# Talking a nanobody through its interface with a DUF2577 domain-containing protein

The target is a DUF2577 domain-containing protein from unclassified Sporosarcina, and the binder is a nanobody. Every structure and every effect on binding described here was computed, not measured at the bench.

Target: MLDIIKRNALKGVNASGPVELIGAVVTQAPPDLAIQLKNDSKLPIPKEIIIVAEHLTRHERKVQIKSSDIKGFTMSADNHVHGYEAIDMTEAEVTFLDELKAGDEVLVTALQGGQTYYIADRVVRYE

Starting nanobody: QVQLQESGGGLVQAGDSLRLSCTTSGSGFRIILTGWFRQAPGEEREFGASIHWGGATYYADSVKGRFTISRDNAKNTVYLQMNSLKAEDTAVYYCAALGYSRGGPNKPYDYWGQGTQVTVSS

## L98F + D110S

The first mutant made two swaps in CDR3, the long third loop, with residues simply counted along the chain. L98 became phenylalanine and D110 became serine. Predicted affinity decreased sharply.

In the starting design, L98 rested against the target's L43. D110 did more: its side chain hydrogen-bonded to the target's S41 and to the backbone of K42. With both swaps in, the model could not settle on a placement for the binder. Serine is shorter than aspartate and uncharged, so it may have been a poor stand-in, but the two swaps can't be separated. The start remained the running best.

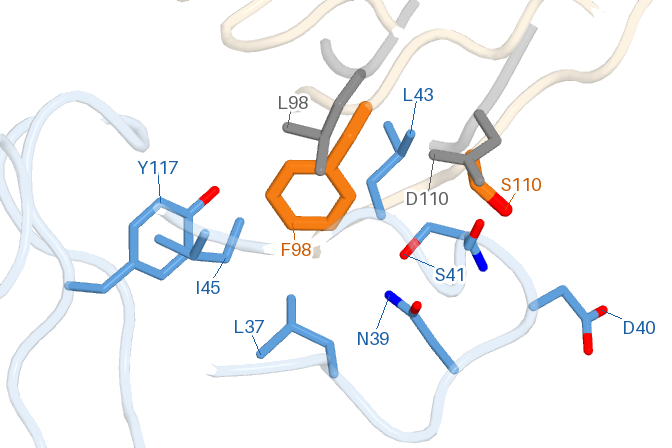
Close-up of L98F + D110S, with the old side chains in gray, the new ones in orange and target residues including S41, L43 and Y117 in blue. These views use one predicted model apiece and draw its polar contacts as dashes; the description keeps to bonds found in a majority of the models.

## I32L + D110L

Next came I32L in CDR1 together with D110L in CDR3. This mutant's predicted affinity also decreased by a large margin.

I32 had sat against the target's G114, and D110 had its hydrogen bonds to S41 and K42. The mutant gave no reliable pose, so there were no new contacts to compare. Leucine's side chain can't hydrogen-bond, which may be why D110L was costly; I32L, a swap between two greasy residues of equal size, is harder to blame, though it wasn't tested alone. The running best stood.

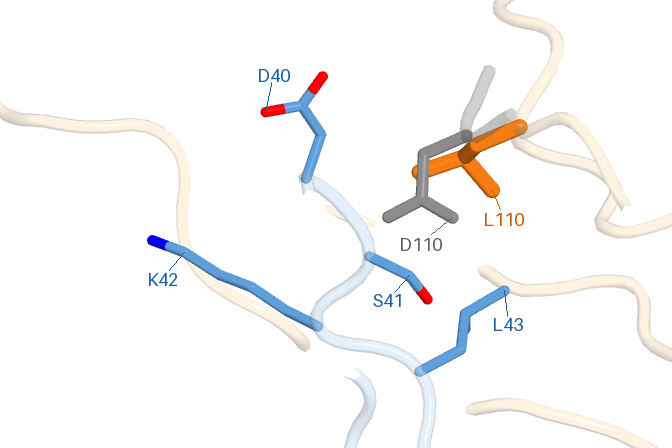
Close-up of D110L, with the target's D40, S41, K42 and L43.

## Y58I + N106S

This mutant paired Y58I in CDR2 with N106S in CDR3. Predicted affinity increased, and plainly so.

Y58 had touched the target's P46 and E48 and hydrogen-bonded to E48. I58 gave up that bond and lay against P44 and P46 instead. N106 had hydrogen-bonded to the backbone of the target's P18, while S106 made only fleeting contact nearby. Two hydrogen bonds were lost, then, and the prediction still improved. One possible reason is that greasy isoleucine suits a pair of prolines. Both swaps were carried forward in the new running best.

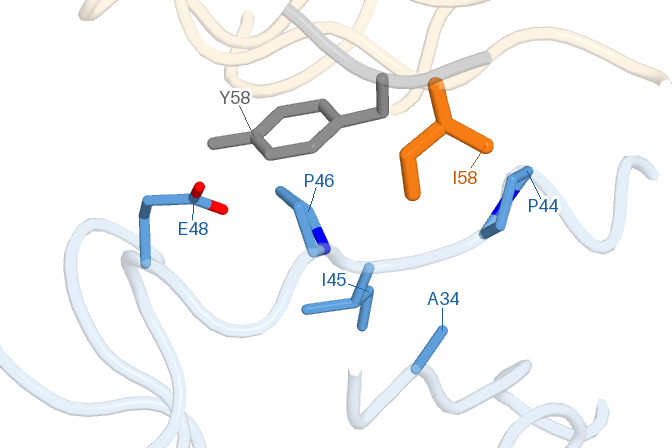
Close-up of Y58I, with target residues including P44, P46 and E48.

## H52Y + I58H

Both swaps here fell in CDR2: H52Y and I58H. Predicted affinity decreased, and the drop was large.

In the running best, H52 rested on the target's I49, and I58 on P44 and P46. The mutant had no dependable pose, so the contacts don't explain the result. All we can say is that this pair, on this background, was predicted to do badly. The running best was unchanged.

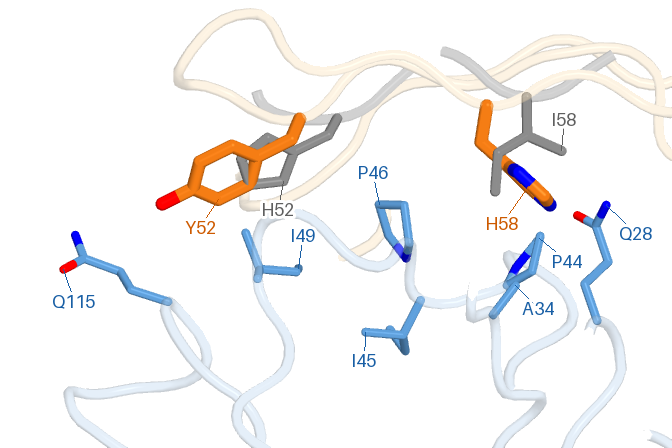
Close-up of I58H + H52Y, with target residues including P44, P46 and I49.

## L33D + A56D

Here two greasy residues each became aspartate, L33 in CDR1 and A56 in CDR2. The result was a steep decrease in predicted affinity.

L33 had been packed against the target's L43 and I45, and A56 against P46 and E48. No trustworthy pose came back. A likely reason is charge: L33D puts an acid among greasy residues, and A56D puts one beside the target's own acid, E48. Which of the two did more harm is unknown. The running best stayed put.

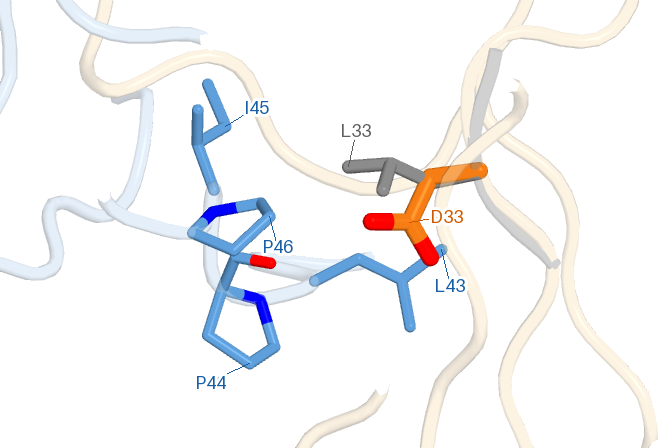
Close-up of L33D, laid onto the earlier design's pose, with the target's L43, P44, I45 and P46.

## I32P + H52Y

H52Y returned, this time with I32P in CDR1. Predicted affinity increased plainly.

I32 had rested on the target's G114, whereas P32 only brushed G114 and Q115. Next to it, though, the backbone of R30 now hydrogen-bonded to Q115. Y52 reached both E48 and I49, where H52 had met I49 alone. The mutant lost Y100's hydrogen bond to the target's Y117, but L98 now packed against that same residue. Tyrosine's larger ring may have helped by covering more of the target. Both swaps were kept, making a new running best.

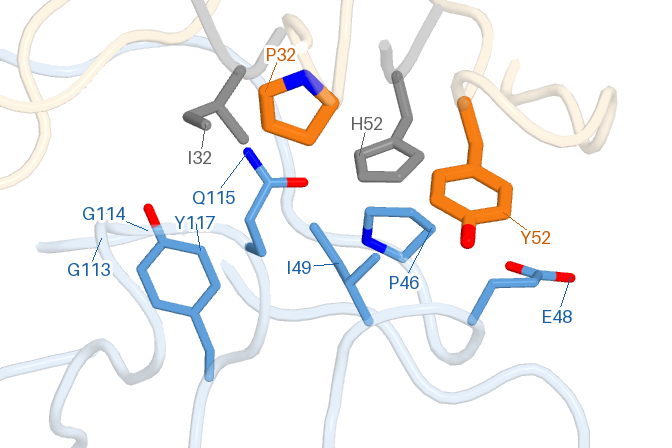
Close-up of I32P + H52Y, with target residues including E48, I49, G114 and Q115.

## I58Y + A97M

I58Y restored the starting residue in CDR2, and A97M lengthened a CDR3 side chain. Predicted affinity stayed about the same.

Y58 recovered its hydrogen bond to the target's E48 but no longer touched P44. M97, like A97 before it, only grazed L43. Perhaps the regained hydrogen bond and the lost greasy contact roughly cancelled out. With no gain, neither swap was carried forward.

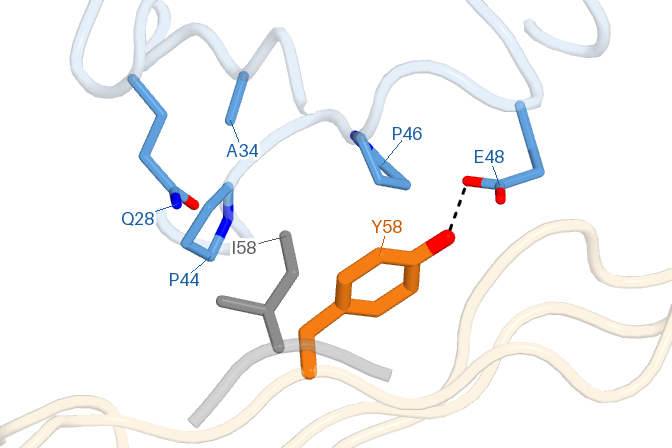
Close-up of I58Y, with target residues including P44, P46 and E48.

## P32I + P105Y

P32I took CDR1 back to its starting residue, while P105Y placed an aromatic ring in CDR3. Predicted affinity decreased, a plain loss rather than a collapse.

I32 settled on the target's G114 again, and Y105 found P18, where P105 had made no lasting contact. Elsewhere, the R30 backbone lost its hydrogen bond to Q115, L33 lost I49 and L98 lost Y117. Those losses may have outweighed two new greasy contacts. The running best kept both prolines.

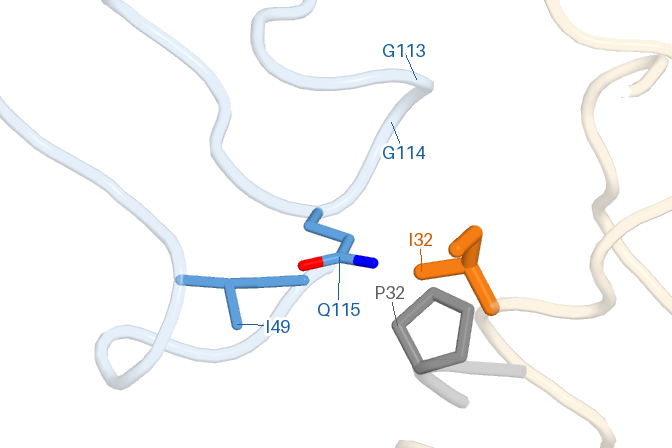
Close-up of P32I, with the target's I49, G113, G114 and Q115.

## L98K + D110P

Two CDR3 swaps followed, L98K and D110P. Predicted affinity decreased drastically.

L98 had been resting on the target's Y117, and D110 was still bonded to S41 and K42. The model found no convincing pose for the mutant. Lysine brings a positive charge to a greasy spot, and proline's side chain can't hydrogen-bond, so either swap could plausibly have hurt. The running best held.

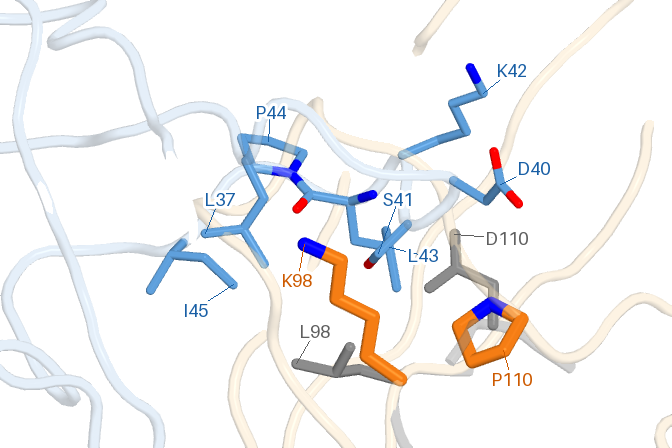
Close-up of D110P + L98K, laid onto the earlier design's pose, with target residues including S41, K42 and L43.

## G35F + Y100F

G35F put a large ring where CDR1 had no side chain at all, and Y100F removed a hydroxyl in CDR3. Again predicted affinity decreased by a wide margin.

This time there was a pose to read, and the binder had moved in it. F35 pressed on the target's L43, P46 and I49. F100 left A110, G113 and G114 for Y117, and the R30 backbone lost its hydrogen bond to Q115. The sheer bulk of F35 may have pushed the binder out of place, though Y100F could have contributed. The running best was untouched.

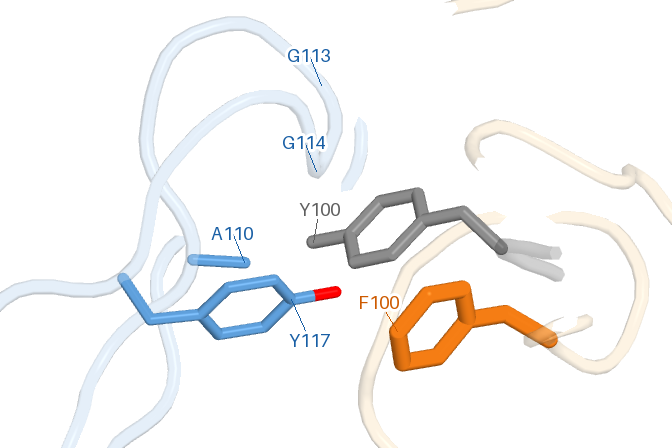
Close-up of Y100F, with the target's A110, G113, G114 and Y117.

## I58H + P105R

I58H came back in CDR2, now alongside P105R in CDR3. Predicted affinity increased plainly.

H58 rested on the target's P46 and hydrogen-bonded to E48. R105 packed against E20 and formed a salt bridge with it, at a position where P105 had made no lasting contact. L33 gave up I45 and I49, while L98 picked up I45. The opposite charges of R105 and E20 offer a natural explanation, but H58 may share the credit. Both swaps went into the new running best.

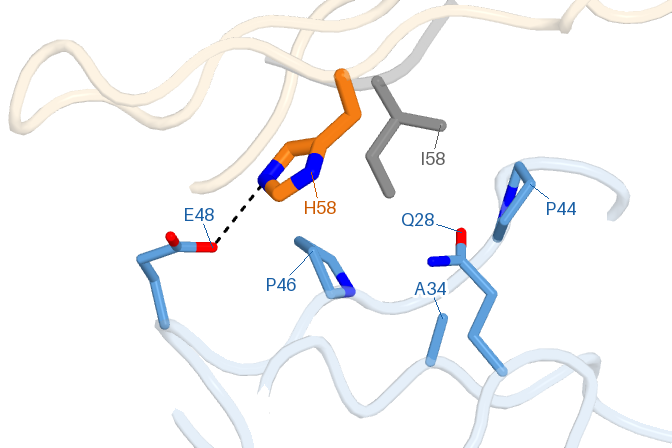
Close-up of I58H, with target residues including P44, P46 and E48.

## L33W + D110E

L33W enlarged a CDR1 side chain, and D110E kept the acid in CDR3 but made it longer. Predicted affinity decreased heavily.

L33 had been packed on the target's L43 and P46. D110 was hydrogen-bonded to S41 and to the backbone of both K42 and L43. No firm pose emerged. Both new side chains are larger than the old ones, so a poor fit is a reasonable guess, but no more than that. The running best remained.

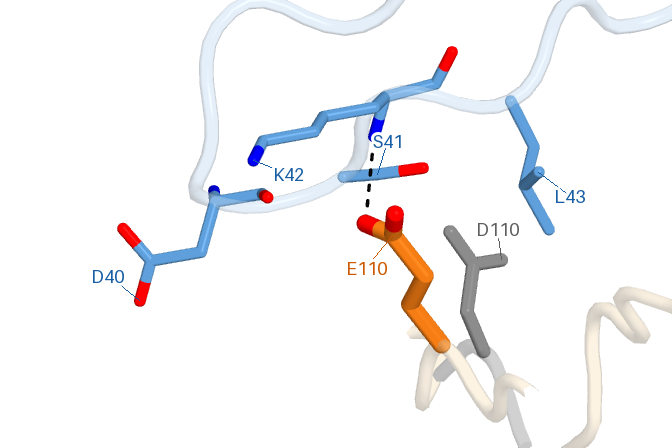
Close-up of D110E, with the target's D40, S41, K42 and L43.

## R30S + D110P

R30S in CDR1 was combined with D110P, seen earlier with a different partner. The outcome was another large decrease in predicted affinity.

R30 met the target's Q115 through its backbone, a bond that serine could in principle also make. D110's bonds to S41, K42 and L43 ran through its side chain, and proline can't replace them. That makes D110P the likelier culprit, though the missing pose leaves this unproven. Neither swap was kept.

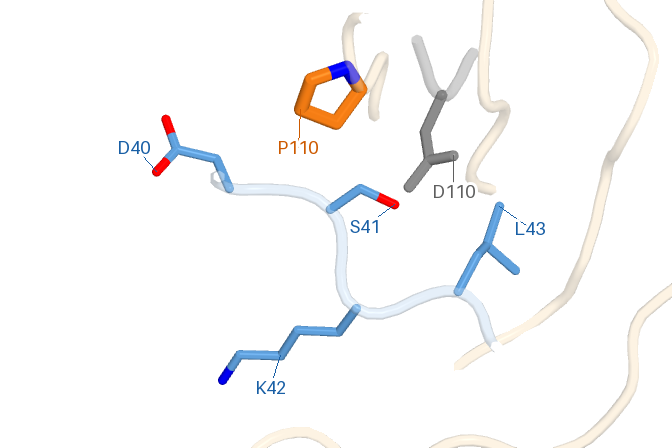
Close-up of D110P, with the target's D40, S41, K42 and L43.

## L98W + P108V

Both swaps were again in CDR3, L98W and P108V. Predicted affinity decreased greatly.

L98 had lain against the target's I45 and Y117, and P108 against I22, L37 and Y117. The mutant's pose could not be trusted. All four side chains are largely greasy, so lost polarity isn't the obvious reason; tryptophan's size may be. The running best didn't change.

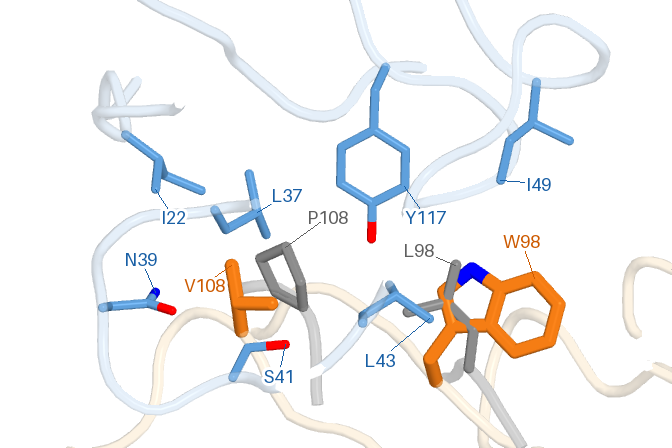
Close-up of P108V + L98W, with target residues including I22, L37 and Y117.

## L33S + L98I

L33S shrank a greasy CDR1 residue to a small polar one, and L98I changed only the shape of its CDR3 side chain. Predicted affinity decreased substantially.

S33 kept no lasting hold on the target, where L33 had covered L43 and P46. I98 swapped I45 and Y117 for L43. The whole binder shifted, and both the R30 backbone bond to Q115 and the H58 bond to E48 were gone. Serine's small, polar side chain probably filled the greasy site poorly. The running best stood.

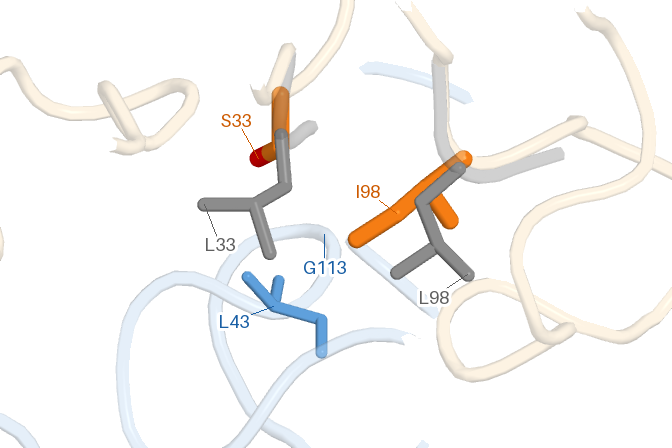
Close-up of L98I + L33S, with the old binder laid onto the new pose and the target's L43 and G113.

## L98N + D110F

In CDR3, L98N made a greasy residue polar, while D110F made an acid greasy. Predicted affinity decreased severely.

N98 left the target's I45 and Y117 for L43. F110 still leaned on K42 and L43, but D110's hydrogen bonds to S41 and the neighboring backbone had disappeared. Contact alone evidently wasn't enough in the prediction, and the lost hydrogen bonds are a plausible reason. Both swaps were dropped.

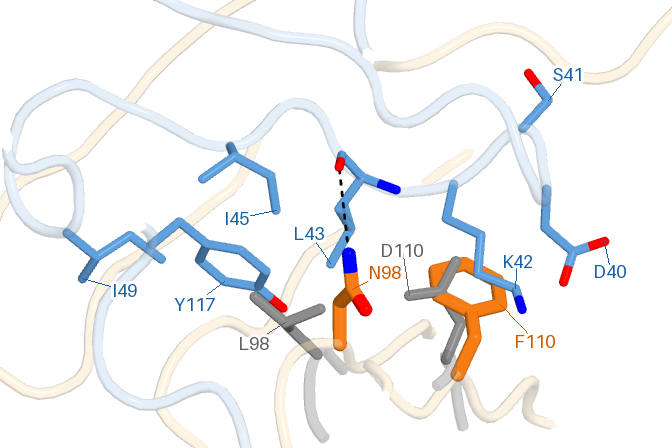
Close-up of D110F + L98N, with target residues including S41, K42, L43 and Y117.

## L33F + H58N

L33F put an aromatic ring in CDR1, and H58N replaced one in CDR2 with a smaller polar group. Predicted affinity decreased, once more by a lot.

L33 had packed on the target's L43 and P46; H58 had touched P46 and hydrogen-bonded to E48. With no reliable pose, the contacts can't say which swap mattered. Phenylalanine's extra bulk may have been a problem at position 33. The running best stayed as it was.

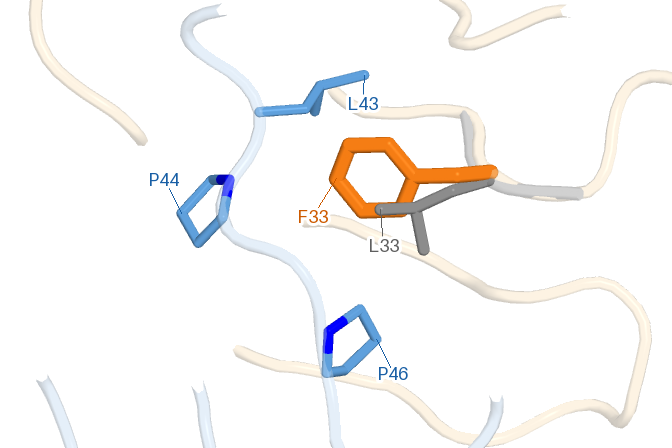
Close-up of L33F, laid onto the earlier design's pose, with the target's L43, P44 and P46.

## The overall best

The best design was the I58H + P105R mutant. Compared with the start, it carries I32P, H52Y, Y58H, P105R and N106S, and its predicted affinity was far higher.

Final nanobody: QVQLQESGGGLVQAGDSLRLSCTTSGSGFRIPLTGWFRQAPGEEREFGASIYWGGATHYADSVKGRFTISRDNAKNTVYLQMNSLKAEDTAVYYCAALGYSRGGRSKPYDYWGQGTQVTVSS

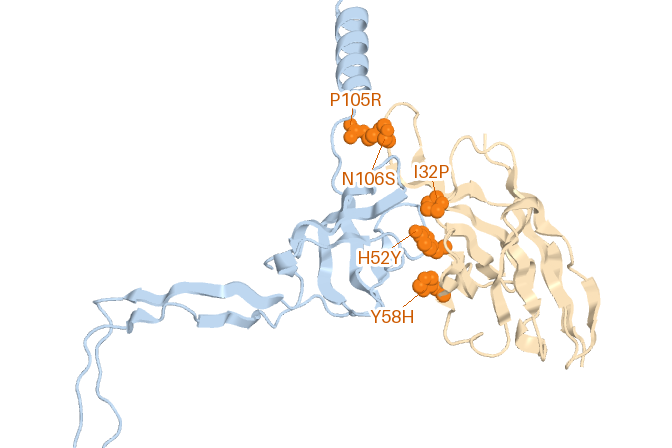
The whole final complex, with the target in pale blue, the binder in pale orange and the side chains that differ from the start as orange spheres.

## What this target wants from a binder

The predictions favor an acid of exactly the right size at binder position 110. Aspartate there bonds to the target's S41 and the neighboring backbone. Serine, leucine, proline, phenylalanine and even glutamate all came with large predicted losses, though always beside a second swap.

They also favor leucine at 33 and 98, facing a greasy patch that includes the target's L43, I45, P46 and Y117. Polar, charged and bulkier replacements all did badly, as did isoleucine at 98. These swaps were paired too, so the pattern is stronger than any single case.

In CDR2, tyrosine at 52 can cover the target's E48 and I49. Position 58 is more forgiving: tyrosine, isoleucine and histidine each appeared in a running best or matched one. Yet Y52 and H58 failed together on an earlier background and sit together in the final design, so a swap is best judged in its context.

At the edges, arginine at 105 suits the target's acidic E20, and proline at 32 accompanied the R30 backbone bond to Q115. Neither was tested alone.

What to avoid, on these predictions, is acid near the target's E48 or its greasy patch, and probably bulk at position 35. Keeping Y100 and P108 looks prudent, since the mutants that changed them fared poorly, but their own share of those losses remains unknown.